Client: The target is the tail terminator protein: MAATTAGAIKAHVEALGLSLPMFRDGPRPGQPLPYGVVTEGISIAQPLSSRGDFGDPDAEVVVTEQVQVDLIQQARDSAGRNTERYDLPGLLYRGLHGAQLTQAPGHVYGVRVLSMGRDPIVDNVVRHVLQLQLDRDLLPAT

The starting minibinder is: SNGFSVKSPEFREILYKTIHKLNNEGYLEDVDGITLEKVKAMSGFSDEQAKEALRRIKKIFRAIQELSKLQ

Predicted structure:
Amino acid sequence: MAATTAGAIKAHVEALGLSLPMFRDGPRPGQPLPYGVVTEGISIAQPLSSRGDFGDPDAEVVVTEQVQVDLIQQARDSAGRNTERYDLPGLLYRGLHGAQLTQAPGHVYGVRVLSMGRDPIVDNVVRHVLQLQLDRDLLPAT
Amino acid sequence: SNGFSVKSPEFREILYKTIHKLNNEGYLEDVDGITLEKVKAMSGFSDEQAKEALRRIKKIFRAIQELSKLQ
Repeated sequence: MAATTAGAIKAHVEALGLSLPMFRDGPRPGQPLPYGVVTEGISIAQPLSSRGDFGDPDAEVVVTEQVQVDLIQQARDSAGRNTERYDLPGLLYRGLHGAQLTQAPGHVYGVRVLSMGRDPIVDNVVRHVLQLQLDRDLLPAT
Repeated sequence: SNGFSVKSPEFREILYKTIHKLNNEGYLEDVDGITLEKVKAMSGFSDEQAKEALRRIKKIFRAIQELSKLQ
């Protein structure tokens, strides 16, 4: 089975030691907060050079891919006490920006966090949205 | 020694690591600021290897810039 960008990001975040489970297709019902969700966006690449010259560095295909990482937290417990981990968005940012992904499809040229925002609290849920750009090739290694 | 061909897998692996480092240092936003000396320092490449690496790096970064405009 081929690795996916979302799978690579999930594996990377889970290796950061943040106690933050990550899901690609949303969590199972009843999943305790906090957790994260990785959603692949759409981005298509073009060849760098003439087609059909397999193995030539100039024949590489560059892919720029948008990925969204959501951090989902509970704002308050039943007693009204704050349960949001205020440090977690920054830890996630620093763990993702410039990350070396081990399970990415192809060679990764870079991972950048383009933005990070905190949504208004809805139904006791705090959501941070991190927008990532992942740059990679698509050609197999020779 | 560090004398392998620019067509070798060894060159490609070092090249990709160098690209990643340059990206992390923000050179995607300053492609023309990438110098031969910077590439040599980051990669350990010889002059000949570094010249080819620089050419490929700039080409890749410019492609990334162009694709980013489509978003």

Consultant: All structures and binding effects discussed here are computed predictions rather than laboratory measurements.

Client: The first variant makes the changes I60L, A63G and Q71N. In binder helix 3, Ile60 rests against target Leu48, Val62 and Tyr109, and Ala63 against target Val62. The binder's terminal Gln71 hydrogen-bonds to target Gln66. Judge this variant: does predicted binding drop?

Consultant: Yes, it drops steeply, and no reliable bound arrangement emerges. Glycine may loosen the helix, but the three effects can't be separated. The starting design remains the template, the best so far and the base for the next change.

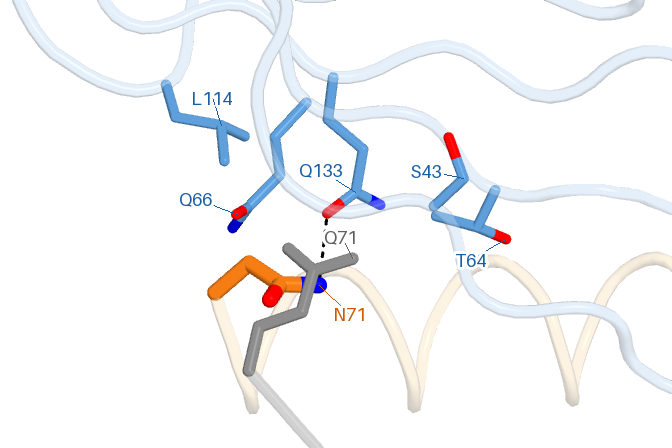
Q71N, with the old side chain gray, the new one orange, and target residues including Thr64, Gln66 and Gln133 blue. Throughout, dashed lines are the polar contacts of just the one model drawn; a bond that most other predictions lack is treated as absent in the text.

Client: Could you check whether N2L, A41S and L67N give the target a stronger partner than the template? Binder Asn2, in a loop, and Ala41, in helix 2, make no lasting contact. Leu67 in helix 3 lies against target Ile44, Ala45, Gln46, Val62 and Thr64.

Consultant: Yes, a stronger partner is predicted, and all three changes enter the template. Binder Asn67 hydrogen-bonds to target Gln46 and Thr64 and to the backbone of Ile44 and Val62. Its amide can satisfy polar groups that leucine only covers. That is the likeliest explanation, since the other two positions still make no steady contact, though L67N isn't tested alone.

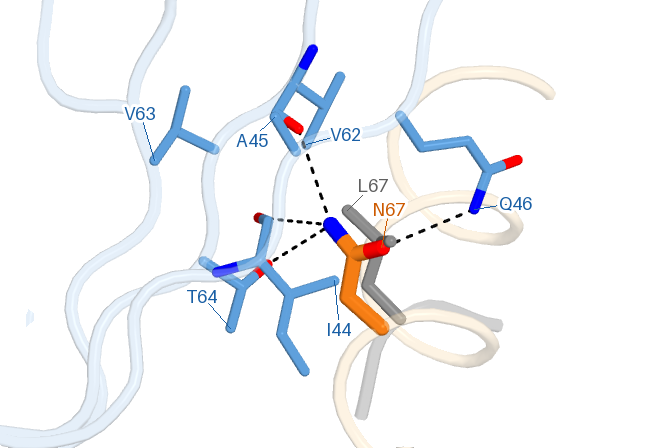
L67N beside target Ile44, Gln46, Val62 and Thr64.

Client: How do K7E, E66P and L70M change affinity? Binder loop residue Lys7 grazes target Asp53. In helix 3, Glu66 brushes target Gln46 and Leu70 leans on target Ile44.

Consultant: They probably lower it greatly, and the prediction can't place the binder with confidence. Proline may disrupt helix 3, and a glutamate near target Asp53 could be repelled.

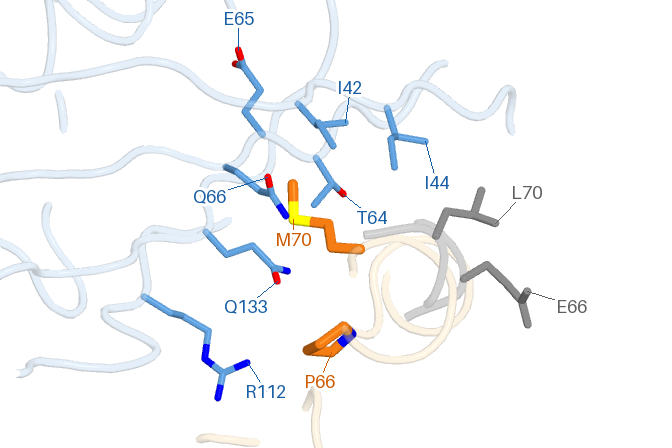
L70M and E66P, laid onto the template's pose, near target Ile42, Ile44 and Thr64.

Client: Take I19M, L28Y and A63Y. Binder Ile19 in helix 1 touches target Tyr109, and loop residue Leu28 touches target Arg112. Binder Ala63 meets target Val62, while its backbone hydrogen-bonds to target Gln46. Is this variant worse at binding than the template?

Consultant: Yes, it's predicted to be far worse. Binder Met19 and Tyr28 keep the same partners, and Tyr63 spreads over target Gln46, Leu48 and Val62. But the binder shifts, losing its Leu15 contact with target Phe54 and its Glu29 salt bridge to target Arg112. The large ring at 63 may force that movement, though the other changes could contribute.

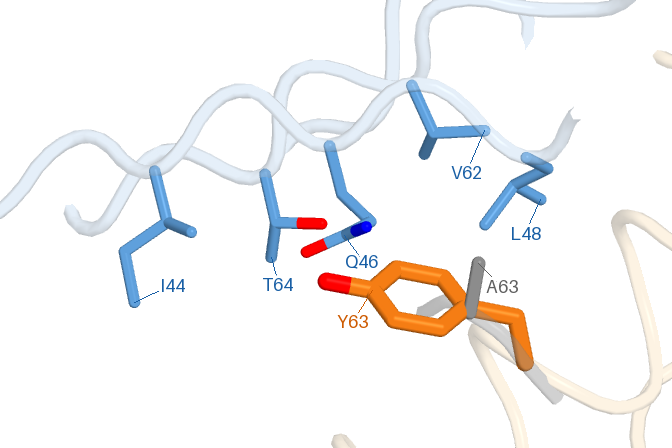
A63Y facing target Gln46, Leu48 and Val62.

Client: Is it correct to say that A63V alone, replacing that same alanine beside target Val62 and Gln46, outperforms the template?

Consultant: Correct; it outperforms it in the predictions and is carried forward. Binder Val63 still touches target Val62, although the backbone bond to Gln46 goes, and binder Lys59 gains a hydrogen bond to target Ser50. A little more hydrophobic bulk may fit this spot more snugly.

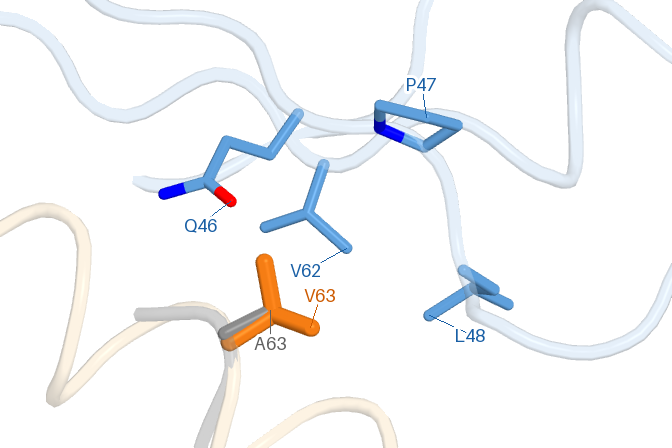
A63V near target Gln46, Leu48 and Val62.

Client: N67Y replaces the binder asparagine that touches target Ile44 and hydrogen-bonds to Gln46, Thr64 and the Val62 backbone. Judge this variant: does binding drop?

Consultant: Yes, predicted binding drops sharply. Tyrosine only skims target Gln46, and binder Arg12 and Leu15 lose hold of target Phe54. The ring apparently can't reproduce the compact amide's hydrogen bonds, which supports a central role for Asn67.

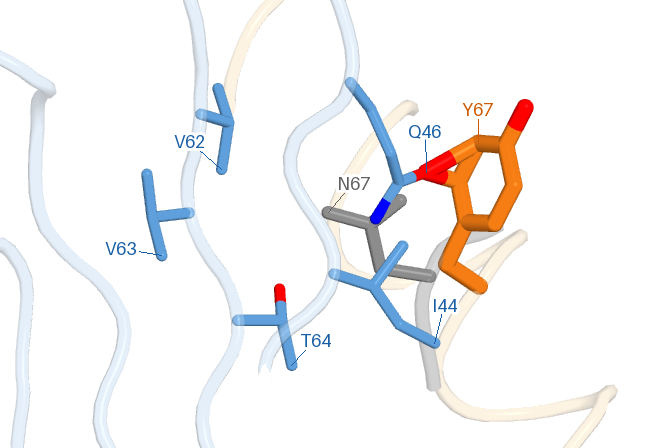
N67Y with target Ile44, Gln46, Val62 and Thr64.

Client: Could you check whether S68N makes a stronger partner? Ser68, in binder helix 3, hydrogen-bonds to target Gln133.

Consultant: No, a weaker one is expected. Asparagine keeps that bond, but binder Arg12 stops packing against target Phe54, and binder Arg56 against target Asp53. Fitting the larger side chain may disturb distant contacts, though the local bonding doesn't explain the decline.

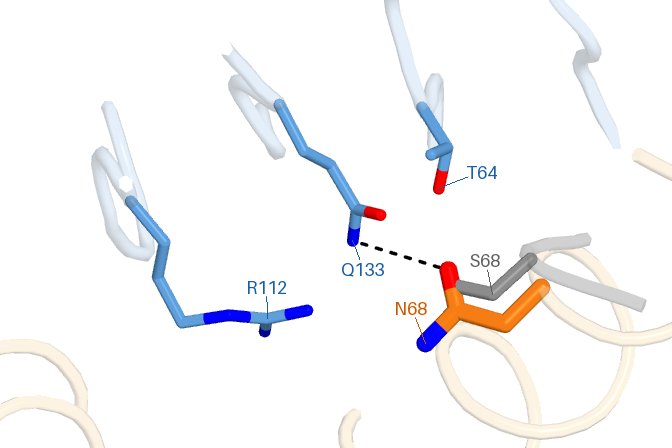
S68N near target Thr64, Arg112 and Gln133.

Client: How does H20D change affinity? His20, in binder helix 1, hydrogen-bonds to the backbone of target Ala99 and nestles against Gln100, Val108 and Tyr109.

Consultant: It probably lowers it a great deal. In the model, aspartate trades all those contacts for a hydrogen bond to target His107, and the binder shifts, with Arg12 and Leu15 leaving target Phe54. A short, charged carboxylate seems a poor substitute for a ring that can both pack and donate a hydrogen bond.

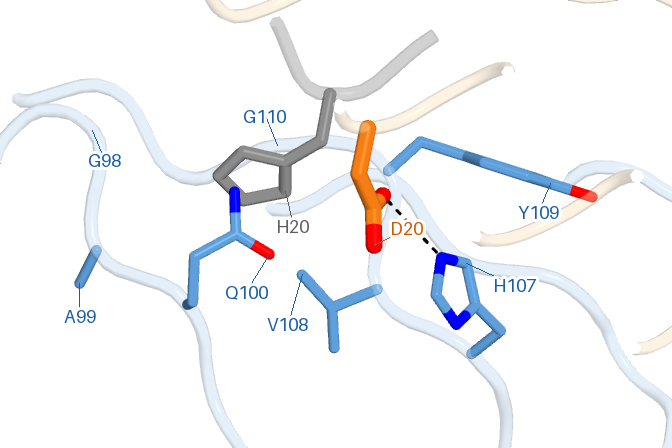
H20D among target Ala99, Gln100, His107 and Tyr109.

Client: Is the Q71Y variant worse at binding than the template? The binder's last residue currently touches target Ile44 and Gln66 and hydrogen-bonds to the Thr64 backbone.

Consultant: Yes, much worse, as modelled. Tyrosine lies against all three but loses the hydrogen bond, and binder Arg12 loses its bond to the target Phe54 backbone. Packing alone apparently doesn't make up for the amide's polar contact.

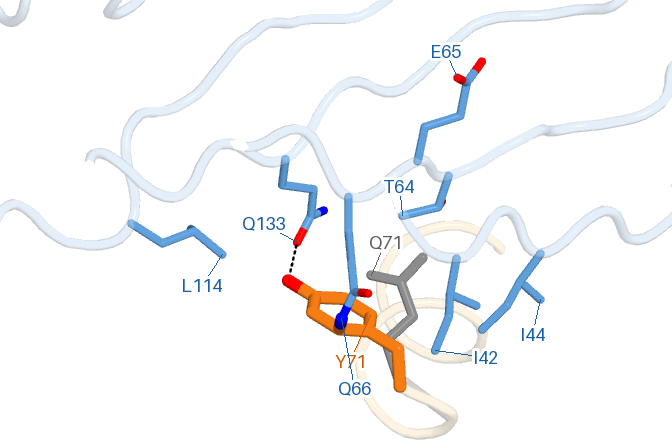
Q71Y alongside target Ile44, Thr64 and Gln66.

Client: Consider K7L, R55P and K59Y. Binder Lys7 lightly touches target Gly52, Asp53 and Phe54. In helix 3, Arg55 and Lys59 both form salt bridges with target Asp53, and Lys59 also bonds to target Ser50. Is it correct that this variant outperforms the template?

Consultant: Incorrect; it's predicted to underperform by a wide margin. Binder Leu7 meets target Asp53 and Phe54, binder Tyr59 meets target Leu48 and Ser49, and the proline has no steady partner. Losing both salt bridges while putting proline in a helix plausibly outweighs the new packing.

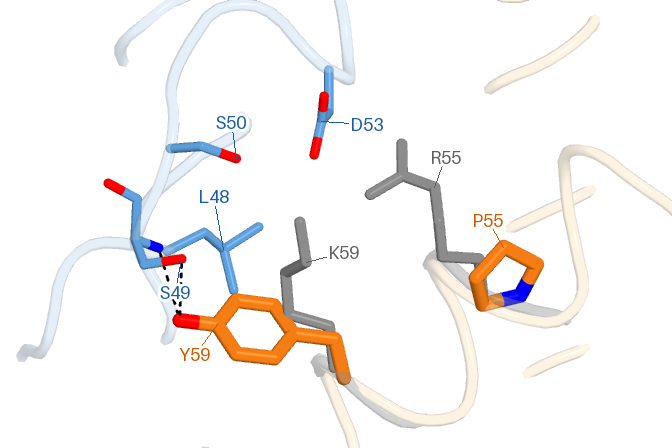
K59Y and R55P near target Leu48, Ser49, Ser50 and Asp53.

Client: N23Q lengthens Asn23 in binder helix 1, which hydrogen-bonds to the backbone of target Tyr109. Judge this one: does binding drop?

Consultant: Yes, computed binding drops heavily. Glutamine loses that bond and makes only glancing contact with target Tyr109 through Arg112 and with Asp135. Binder His20 also slips off Tyr109. The chemistry is the same, so the bond probably depends on the amide's exact reach.

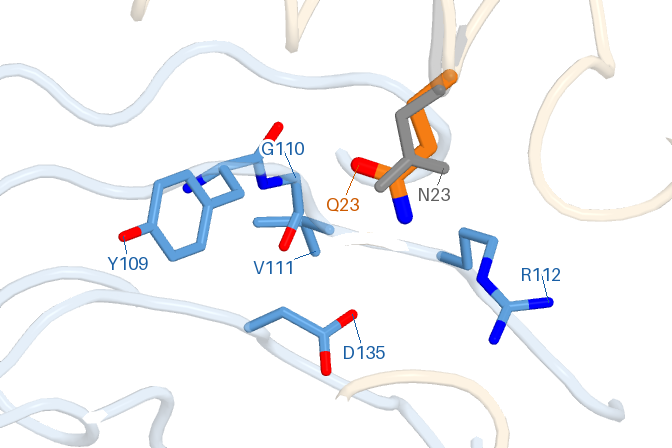
N23Q beside target Tyr109, Gly110, Arg112 and Asp135.

Client: Could you check whether E66P by itself gives a stronger partner? Binder Glu66 has only that faint contact with target Gln46.

Consultant: No, a far weaker one is predicted, with no dependable placement on the target. Proline lacks the backbone hydrogen a helix needs, so it likely distorts helix 3 right beside Asn67. This change could also suffice to explain the earlier loss with K7E and L70M.

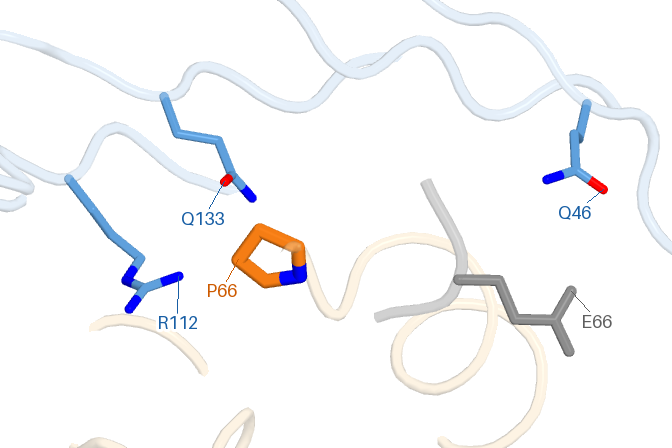
E66P, laid onto the template's pose, with target Gln46, Arg112 and Gln133.

Client: How do G3N, Y16G and V63A change affinity? Binder Gly3, in a loop, has no stable contact. Tyr16 in helix 1 lies against target His107, Tyr109 and Leu139 and hydrogen-bonds to Asp137. Binder Val63 touches target Val62.

Consultant: They probably raise it, according to the prediction, and this variant becomes the template. Binder Asn3 has no steady partner, and Gly16 just grazes target Val108 and Tyr109. Binder Ala63 regains its backbone bond to target Gln46, Lys7 settles against target Asp53, and Lys59 loses its bond to target Ser50. These contacts don't readily explain the gain, especially as valine beat alanine earlier. Removing the tyrosine might let helix 1 seat differently, but no single change can take the credit.

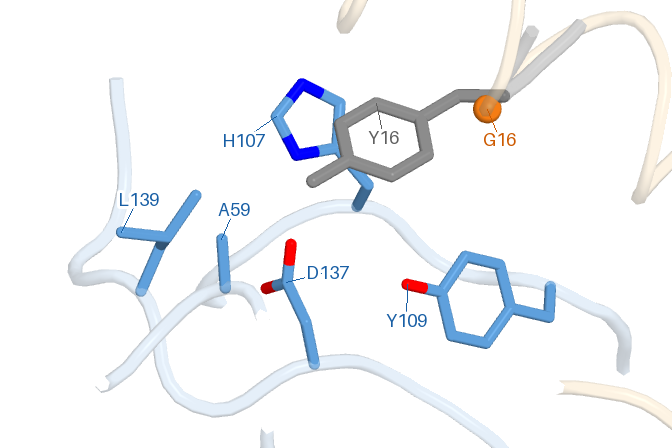
Y16G near target His107, Tyr109, Asp137 and Leu139.

Client: Is the variant with H20N, N23V and L70Q worse at binding than this template? Binder His20 and Asn23 bond to the target backbone at Ala99 and Tyr109 respectively, and binder Leu70 covers target Ile44.

Consultant: Yes, far worse in the predictions. Binder Asn20 bonds to target Gln100 and the Tyr109 backbone, Val23 touches target Arg112, and Gln70 hardly reaches target Ile44. Binder Arg12 and Leu15 also come off target Phe54. The new bonds presumably can't repay the loss of the original bonds and packing.

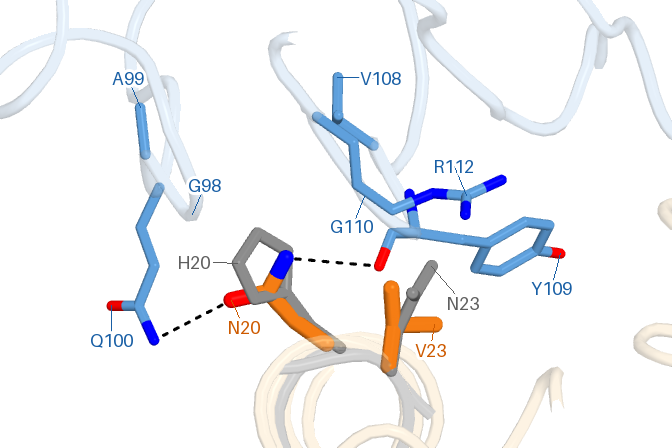
H20N and N23V among target Ala99, Gln100, Tyr109 and Arg112.

Client: Is it correct to say that S68T, at the binder serine bonded to target Gln133, outperforms the template?

Consultant: Incorrect; predicted performance is on par, so serine stays. Threonine keeps the bond, suggesting that a small hydroxyl side chain suffices and the extra methyl is tolerated. Binder Asn67 gains a bond to the target Ile44 backbone, while Lys7 loses its packing against target Asp53.

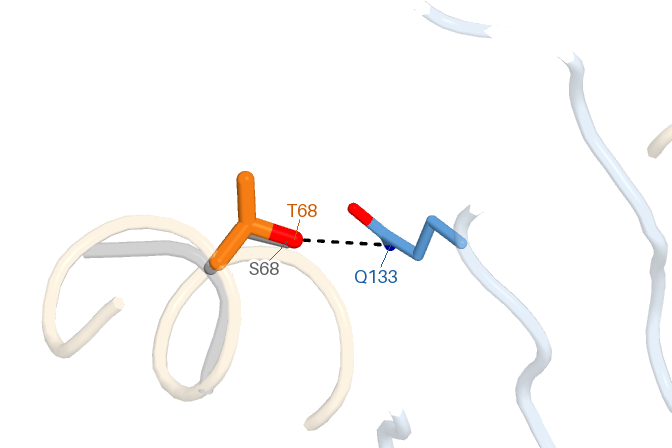
S68T next to target Gln133.

Client: Now L15V, E29W and I60L. Binder Leu15 in helix 1 contacts target Phe54, loop residue Glu29 brushes target Arg112, and Ile60 sits against target Leu48, Val62 and Tyr109. Judge the variant: does binding drop?

Consultant: Yes, it's expected to drop severely, and the modelled complex is too uncertain to read contacts from. Both variants containing I60L fare badly, hinting that isoleucine's shape matters, but each carries other changes too.

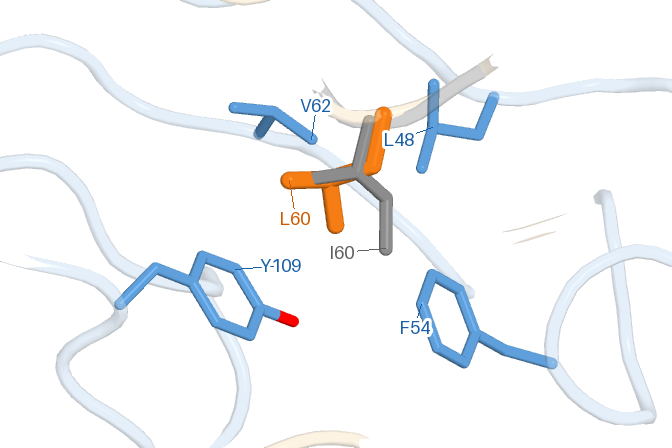
I60L amid target Leu48, Phe54, Val62 and Tyr109.

Client: How do R12T, E13L and I19F, all in binder helix 1, change affinity? Arg12 lies against target Phe54, Glu13 hydrogen-bonds to target His107, and Ile19 touches target Tyr109.

Consultant: They probably lower it substantially, with no convincing bound position predicted. Threonine has less reach, leucine can't make glutamate's hydrogen bond, and phenylalanine may crowd target Tyr109. Any of these could be responsible, and the template stays as it is.

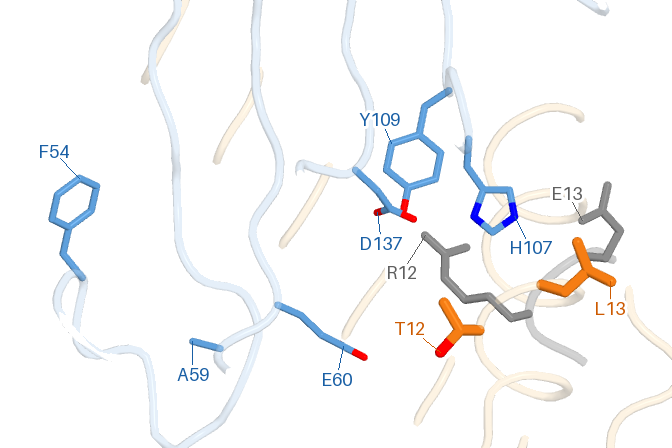
R12T and E13L near target Phe54, His107 and Tyr109.

Client: Which design comes out best overall?

Consultant: The one carrying N2L, G3N, Y16G, A41S and L67N, with position 63 back at alanine. It's predicted to bind far better than the starting design, with a confidently modelled interface. Its sequence is: SLNFSVKSPEFREILGKTIHKLNNEGYLEDVDGITLEKVKSMSGFSDEQAKEALRRIKKIFRAIQENSKLQ

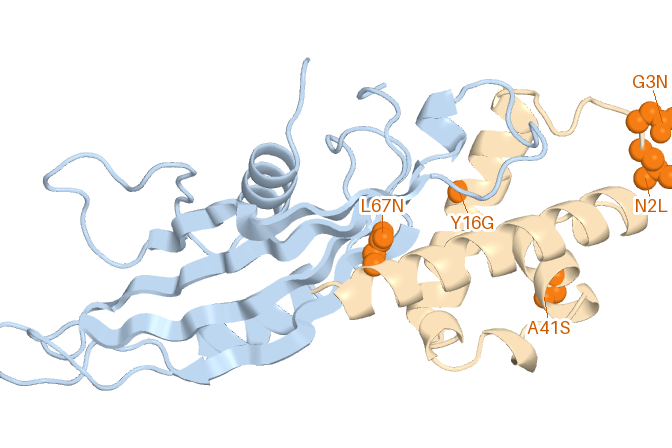
The final complex, with the target pale blue, the binder pale orange and side chains that differ from the start as orange spheres.

Client: What does this target want from a binder?

Consultant: The predictions favor two helices that combine closely fitted hydrogen bonds with moderately sized hydrophobic side chains. On binder helix 3, they favor asparagine at 67 for target Gln46, Thr64 and the Val62 backbone, and serine or threonine at 68 for target Gln133, followed by glutamine at 71. On helix 1, they favor histidine at 20 and asparagine at 23, both reaching the target backbone. Single changes support each of these preferences. Binder position 63 accommodates alanine or valine.

Other preferences rest on contacts and combined changes, so they are less certain. Binder Ile19, Ile60 and Ile64 gather around target Tyr109, binder Arg12 and Leu15 cover target Phe54, and binder Leu70 covers target Ile44. Positive side chains at binder 55 and 59 pair with target Asp53.

The predictions argue against proline in helix 3, aspartate at 20, longer amides at 23 or an amide at 68, and tyrosine at 67, 71 and possibly 63. Across these variants, a side chain that keeps a well-placed hydrogen bond is usually favored over a larger one that merely touches the surface.